The target is the bacterial UPF0102 protein FDZ69_08450, and the sequence used may represent just one domain of it.

Target sequence: MTEARLSLGRLGEDLAVRHLEQRGFTILARNHRTPVGELDIVARDRSHLLFIEVKTRRSTAFGVPAEAVGARKQRQIVRAAQWYLASRRFPDLQPRFDVIAVIAGRGEPAVTHIANAFGL

The starting design is a 70-residue minibinder with three helices: QLSPEEERKEKVEDLAEIVYNRFEKYAMQKGLKITVERLKPVADKAAEKYGLTDEDKEYMLKLLIKYMGQ

Backbone model:
Amino acid sequence: MTEARLSLGRLGEDLAVRHLEQRGFTILARNHRTPVGELDIVARDRSHLLFIEVKTRRSTAFGVPAEAVGARKQRQIVRAAQWYLASRRFPDLQPRFDVIAVIAGRGEPAVTHIANAFGL
Amino acid sequence: QLSPEEERKEKVEDLAEIVYNRFEKYAMQKGLKITVERLKPVADKAAEKYGLTDEDKEYMLKLLIKYMGQ
Repeated sequence: MTEARLSLGRLGEDLAVRHLEQRGFTILARNHRTPVGELDIVARDRSHLLFIEVKTRRSTAFGVPAEAVGARKQRQIVRAAQWYLASRRFPDLQPRFDVIAVIAGRGEPAVTHIANAFGL
Repeated sequence: QLSPEEERKEKVEDLAEIVYNRFEKYAMQKGLKITVERLKPVADKAAEKYGLTDEDKEYMLKLLIKYMGQ
């Protein structure tokens, strides 16, 4: 992973956090590591516990929108979420898996929030 | 700040992830095992569709095989 790619990822995550906070979500964790993978952002509102994967690019590659998380990555995120929940109690919150896609080129960044992007 | 070459490789990397994820979804729906033999036509079709050079296609195929092994 190049330094430029790492810097892009940090920017995208910061923009995702800002997006969530502006919409009233509470950030519970960032870059939470588990034995089976990392959770980019964990957040909540009154009724949901959100596990958010952040996808950041400088532009659309060859004009193709990047909105999907692959099935293997979805399984990894679900397993990591289960590890997160194993030692924590959120009895009134429904787990939800979201994707935030960020295009961070020149000018104003574009943030797309895809709620319920995948399920258990 | 990326050189033009680095920027091109980054775009190919981003495209490879998209192409792999779409093929993975298709393979799951059809009950197909993902193999190198099935990834070669996927890279070929992507190269035709998006105008990739032979060098970009070879790099894409390497990335698709890498994702298969993860």

The site on the target is rich in basic residues. It takes in T2, A4 and R5 near the N-terminus, a strand and loop running from K55 through R57 and R58 to the hydrophobic F62 and V64, and G70 with the helix that follows it, including A71, R72 and R75. All structures and binding effects described here are computed, and none has been tested experimentally. Each round makes one or more swaps in the parent, meaning the best binder design so far.

## Round 1: K11E

K11E reverses the charge of a helix 1 lysine that rests against target F62. With this swap in the binder, binding is predicted to weaken. The variant has no reliable modelled pose, and the parent stays. A carboxylate may be a poorer neighbour for the aromatic ring than lysine is.

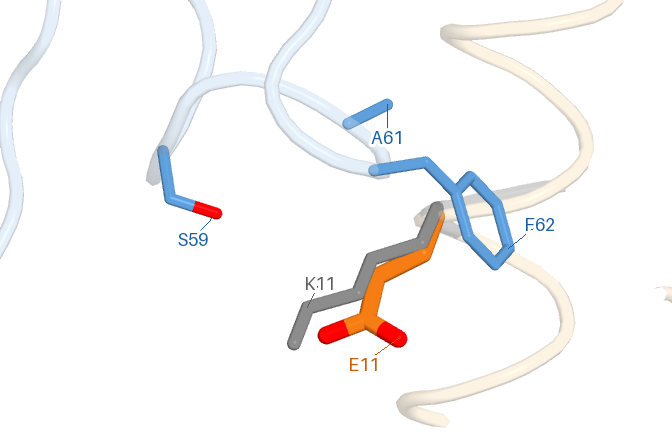
K11E laid onto the parent's pose near target S59, A61 and F62, with the old side chain gray, the new one orange and target residues blue. Dashes in these pictures mark polar contacts in a single prediction; the text goes by what most predictions agree on, which may be fewer bonds.

## Round 2: L2F+R8V+D14M

Binder L2 lies against target A4 and R58, binder R8 has no steady partner, and binder D14 forms a salt bridge with target R5 while touching R57. Relative to the parent, L2F+R8V+D14M is likely very detrimental to binding. The variant cannot be placed with confidence and is dropped. Losing an acid beside two arginines is a plausible cause, though the three swaps are not separated.

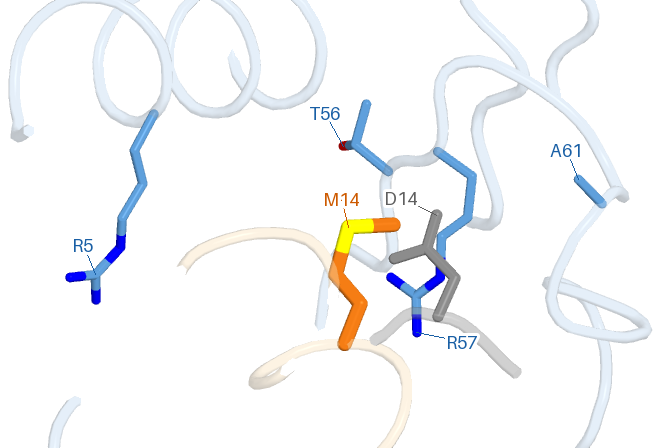
D14M with target R5, T56, R57 and A61.

## Round 3: D14S

D14S changes only that aspartate, the partner of target R5 and R57, to a small neutral residue. Predicted binding deteriorates versus the parent. No dependable pose emerges, and D14 is kept. Serine is polar but cannot form a salt bridge, which suggests that this basic patch favors a negative charge.

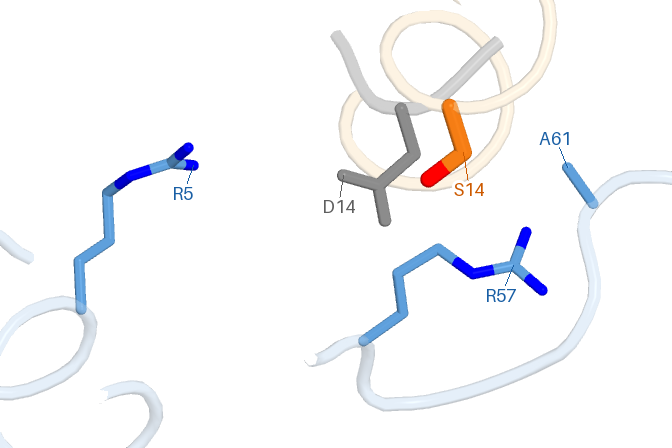
D14S with target R5, R57 and A61.

## Round 4: Y20W+N21D

Further along helix 1, binder Y20 only grazes target R72, and binder N21 sits against target G70. In the models, Y20W+N21D appears to boost binding greatly, and it becomes the parent.

Binder W20 now lies against target R72. Binder D21 touches target G70 and A71 and hydrogen bonds to the backbone of A71 and R72. Aspartate suits the free backbone NH groups at the start of a helix, and tryptophan offers arginine a broad aromatic face, so either swap could contribute.

The pose also shifts. Binder L2 gains contact with target R5 and L8, and binder E6 gains a hydrogen bond to target T2. Salt bridges from binder E10, D14 and E17 to target R58, R5 and K55, respectively, are lost.

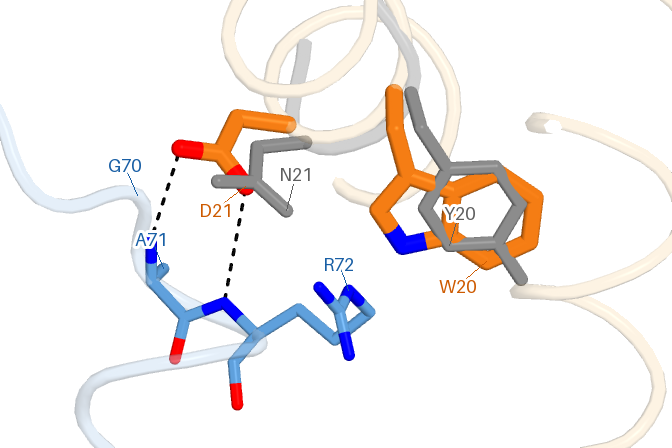
Y20W+N21D with target G70, A71 and R72, the old binder laid onto the new pose.

## Round 5: E6I

E6I puts a branched hydrophobic residue in place of the glutamate that hydrogen bonds to target T2 and touches T2 and R5. If it is introduced, binding is expected to weaken. Binder I6 makes no lasting contact, and a new salt bridge from binder E7 to target R58 apparently does not make up for the lost hydrogen bond. The parent stays.

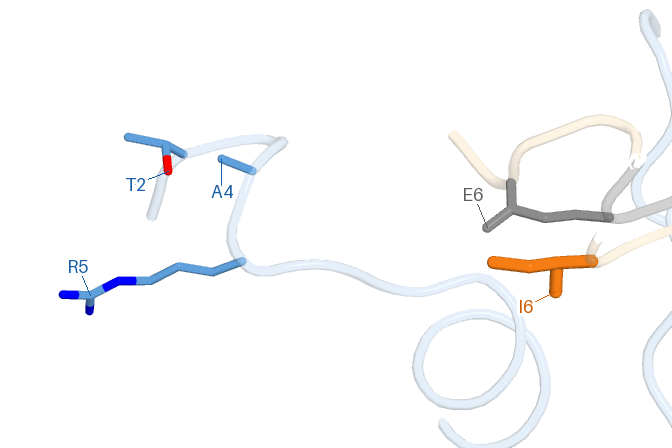
E6I with target T2, A4 and R5.

## Round 6: Y50A+Y67P

Binder Y50, in helix 2, contacts target F62, and binder Y67, in helix 3, contacts target R72. Y50A+Y67P is likely to be strongly detrimental relative to the parent. It yields no trustworthy pose and is discarded. Alanine would remove part of the cover around target F62, and proline could disrupt the end of helix 3, so either may be responsible.

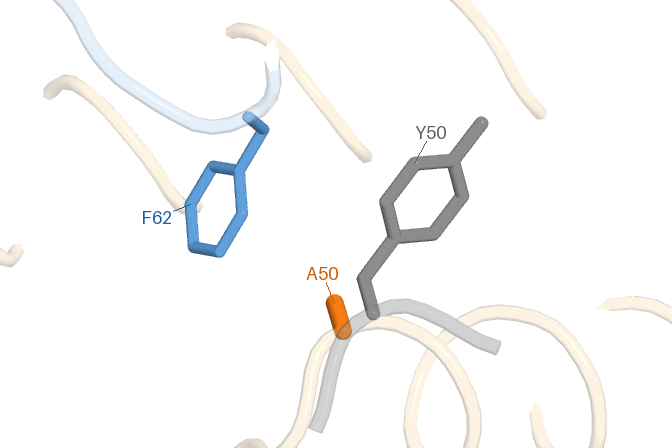
Y50A laid onto the parent's pose beside target F62.

## Round 7: Q1F+E6D+L15I

Binder Q1 brushes target A4 and R58, binder E6 reaches target T2 and R5, and binder L15 presses on target F62. With Q1F+E6D+L15I, computed binding deteriorates sharply. There is no reliable pose to inspect, and the parent stands. Two of these swaps look conservative, but aspartate may fall short of target T2, and isoleucine may fit the F62 ring less well. Their effects cannot be separated from that of Q1F.

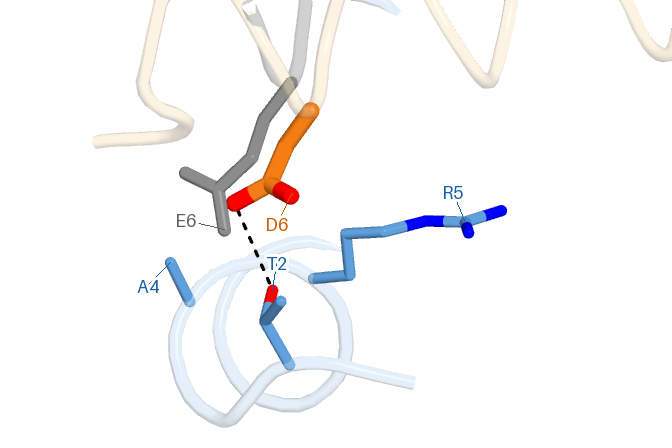
E6D with target T2, A4 and R5.

## Round 8: V12I+Y67F

Binder V12 is only just in touch with target F62, while binder Y67 leans on target R72. In the predictions, V12I+Y67F appears neutral, and it is not carried forward. The larger I12 makes fuller contact with target F62 without evident benefit. Binder F67 still meets target R72, suggesting that the tyrosine hydroxyl matters little.

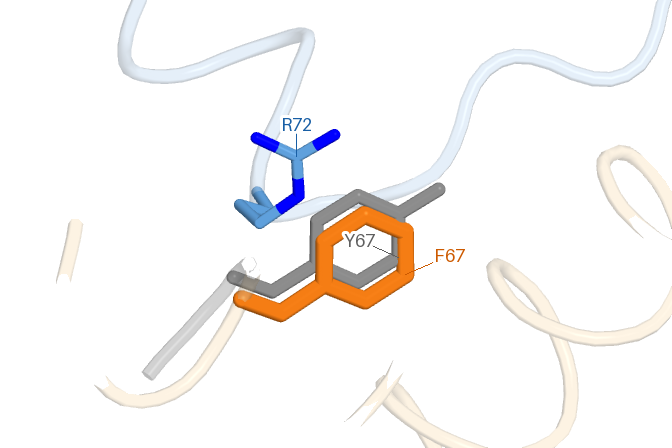
Y67F with target R72.

## Round 9: E7D+K11L+L52N

Binder E7 touches target R58. Binder K11 hydrogen bonds to target S59 and lies along S59, A61 and F62, and the binder loop residue L52 also meets F62. If E7D+K11L+L52N is introduced, binding is predicted to weaken greatly. The complex cannot be modelled confidently, and the parent is retained. Possible costs include a shorter reach at position 7, a lost polar group at 11, and an amide where leucine covered the target's aromatic ring.

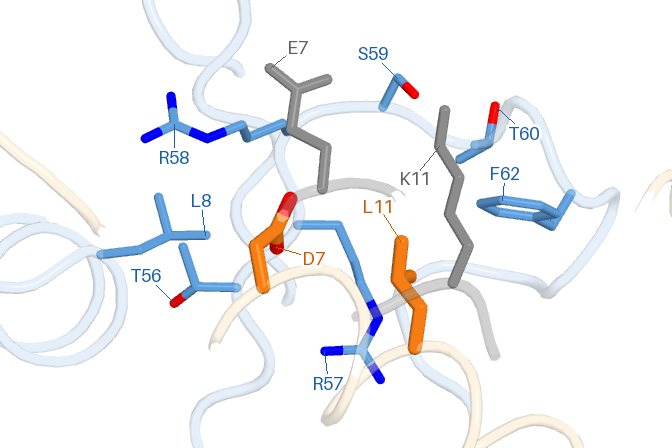
E7D and K11L with target L8, T56, R57, R58, S59, T60 and F62.

## Round 10: E10Q

E10Q neutralizes a helix 1 glutamate that contacts target R5 and R57 and forms a salt bridge with R5. The swap is likely beneficial for binding, and it joins the parent. Binder Q10 keeps both contacts without the salt bridge, so the contacts do not explain the gain. One possibility is that an amide is less costly to shield from water than a carboxylate.

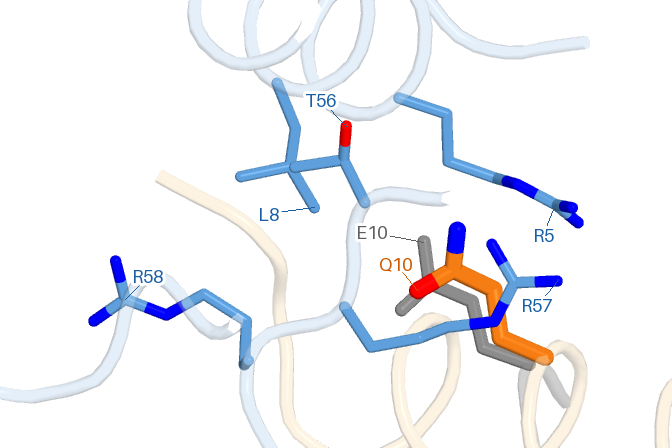
E10Q with target R5, L8, T56, R57 and R58.

## Round 11: E7Y+Y67H

Binder E7 and Y67 each rest on a target arginine, R58 and R72 respectively. With E7Y+Y67H, predicted binding falls far below the parent's. No convincing pose is found, and neither swap is kept. Removing an acid near target R58 could hurt, as could offering R72 a smaller, more polar ring.

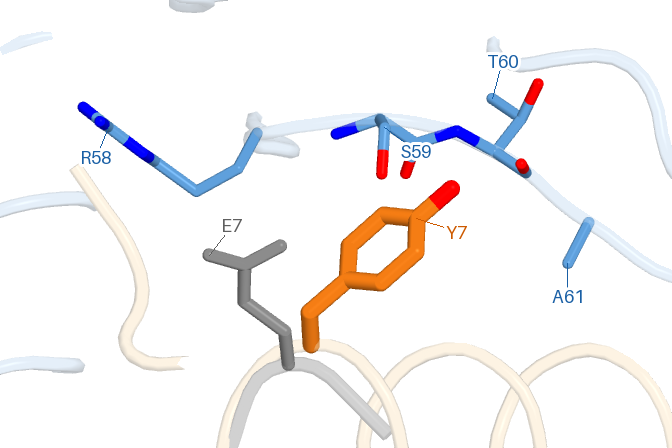
E7Y laid onto the parent's pose near target R58, S59, T60 and A61.

## Round 12: Q10E+D21N+Y67F

Binder Q10 contacts target R5 and R57, binder D21 sits on target G70 and A71 with a hydrogen bond to the A71 backbone, and binder Y67 meets target R72. In the models, Q10E+D21N+Y67F appears to compromise binding severely, so the parent stays.

Binder E10 regains its salt bridge to target R5 and binder F67 keeps its contact, but N21 now only skims target A71, and binder L2 loses target R58. Y67F was tolerated in round 8, so the two reversions are the likelier causes. W20 is still present and does not seem sufficient to preserve the earlier gains.

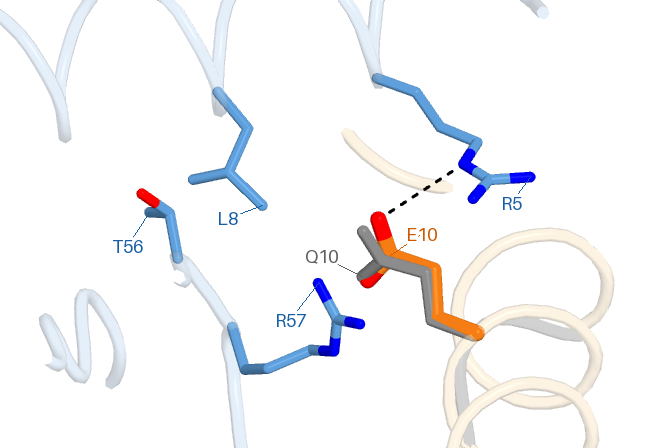
Q10E with target R5, L8, T56 and R57.

## Round 13: E6R

E6R reverses the charge of the glutamate that hydrogen bonds to target T2. With this swap, binding is expected to weaken greatly. Binder R6 finds no steady partner, binder L2 loses target A4 and R5, and binder Q10 loses R5 too. Repulsion from target R5 may loosen this whole end of the interface, which would fit a larger penalty than E6I brought. E6 is kept.

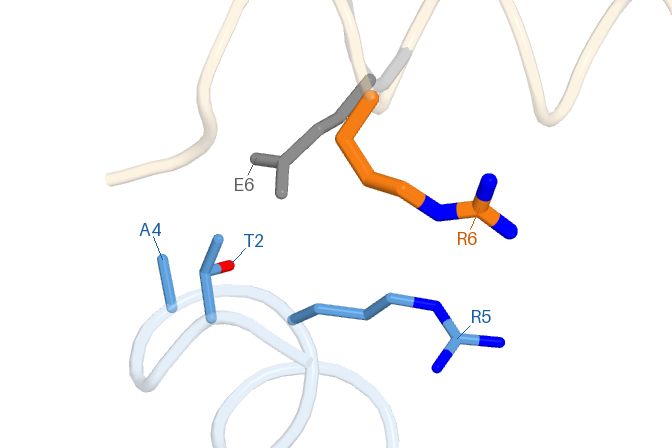
E6R with target T2, A4 and R5.

## Round 14: K9D+K11N+P41K

Binder K9 hardly reaches target R5, binder K11 hydrogen bonds to target S59 and touches A61 and F62, and binder P41, in helix 2, has no steady target contact. K9D+K11N+P41K is likely beneficial relative to the parent, and all three swaps are carried forward.

Binder N11 nestles against target T60, A61 and F62, while binder E7 takes over hydrogen bonding to target S59 and binder V12 gains contact with F62. Binder D9 remains marginal and K41 makes no steady contact. Asparagine may fit the target loop better, but an acid near target R5 or the removal of a helix proline could also help.

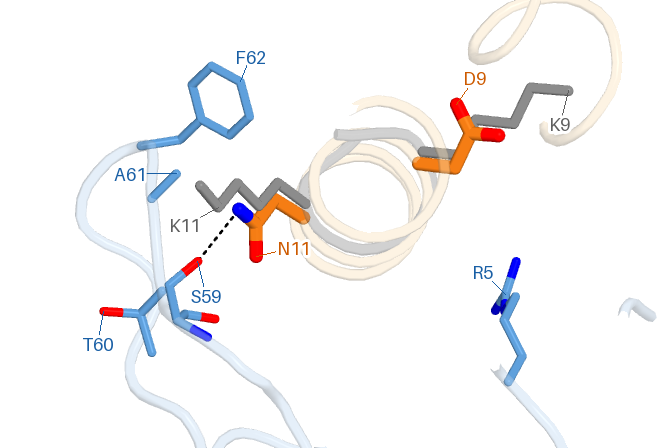
K9D and K11N with target R5, S59, T60, A61 and F62.

## Round 15: D21I

D21I replaces the aspartate that touches target G70 and A71 and hydrogen bonds to the backbone of A71 and R72. Computed binding deteriorates steeply versus the parent. The variant has no dependable pose and is dropped. Isoleucine's side chain cannot accept hydrogen bonds, so this single swap supports the view that D21 anchors the binder at the start of the target helix.

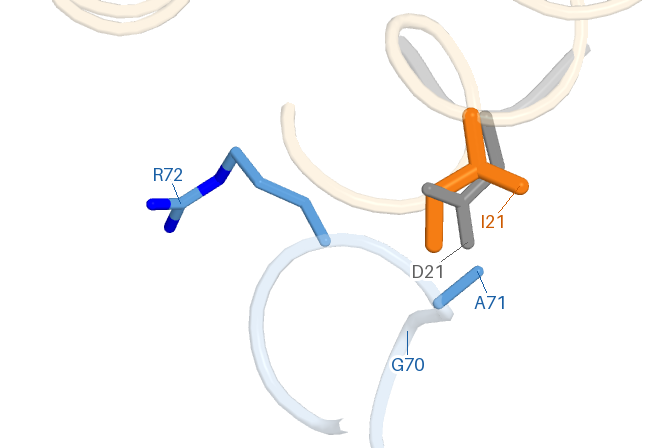
D21I laid onto the parent's pose near target G70, A71 and R72.

## Round 16: N11M+E17D+Q70Y

Binder N11 lies against target T60, A61 and F62. Binder E17 and Q70 both engage target R72, through a salt bridge and a hydrogen bond respectively. In the predictions, N11M+E17D+Q70Y appears to compromise binding heavily. No reliable pose results, and the parent stays. Methionine may crowd the target loop, while the other two swaps may disturb the polar contacts around target R72.

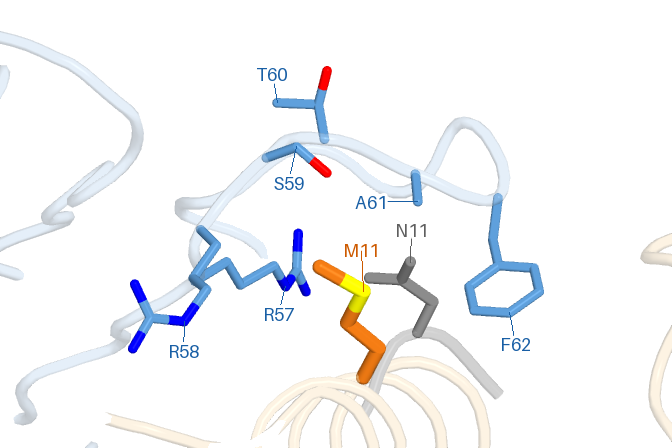
N11M with target R57, R58, S59, T60, A61 and F62.

## The best design and what the target favors

The best design comes from round 14 and carries K9D+E10Q+K11N+Y20W+N21D+P41K. It is predicted to bind far better than the starting design, and its interface is modelled with confidence.

Final sequence: QLSPEEERDQNVEDLAEIVWDRFEKYAMQKGLKITVERLKKVADKAAEKYGLTDEDKEYMLKLLIKYMGQ

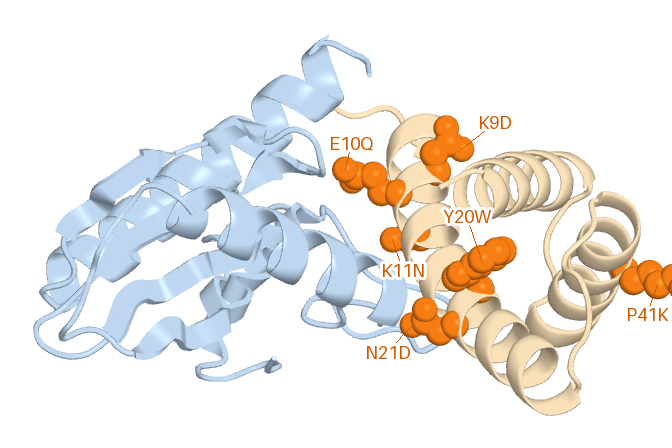
The final complex, with the target pale blue, the binder pale orange and side chains that differ from the start as orange spheres.

The predictions favor a binder whose first helix spans the site. The clearest preference is for aspartate at binder position 21, hydrogen bonding to the backbone of target A71 and R72. Target R72 is also met by aromatic rings at binder positions 20 and 67 and by the polar E17 and Q70, while binder E24 pairs with target R75. Phenylalanine appears acceptable at 67, and W20 was never tested alone.

In the middle, the models favor hydrophobic cover for target F62 from binder V12, L15, Y50 and L52, with binder L15 and I18 against target V64. The best design has a compact, neutral asparagine at position 11 beside this loop.

Acids are favored where they have specific partners: binder E6 at target T2, and binder D14, which ends up paired with target K55 and R57. Charge matching alone is not a sufficient guide, since glutamine is preferred at binder position 10 even though glutamate forms a salt bridge there.

The predictions argue against hydrophobic or basic residues at binder position 6, glutamate at 11, and giving up the aspartates at 14 and 21. Stripping the cover from target F62 or disturbing the partners of target R72 also looks risky, though that evidence comes only from combined swaps.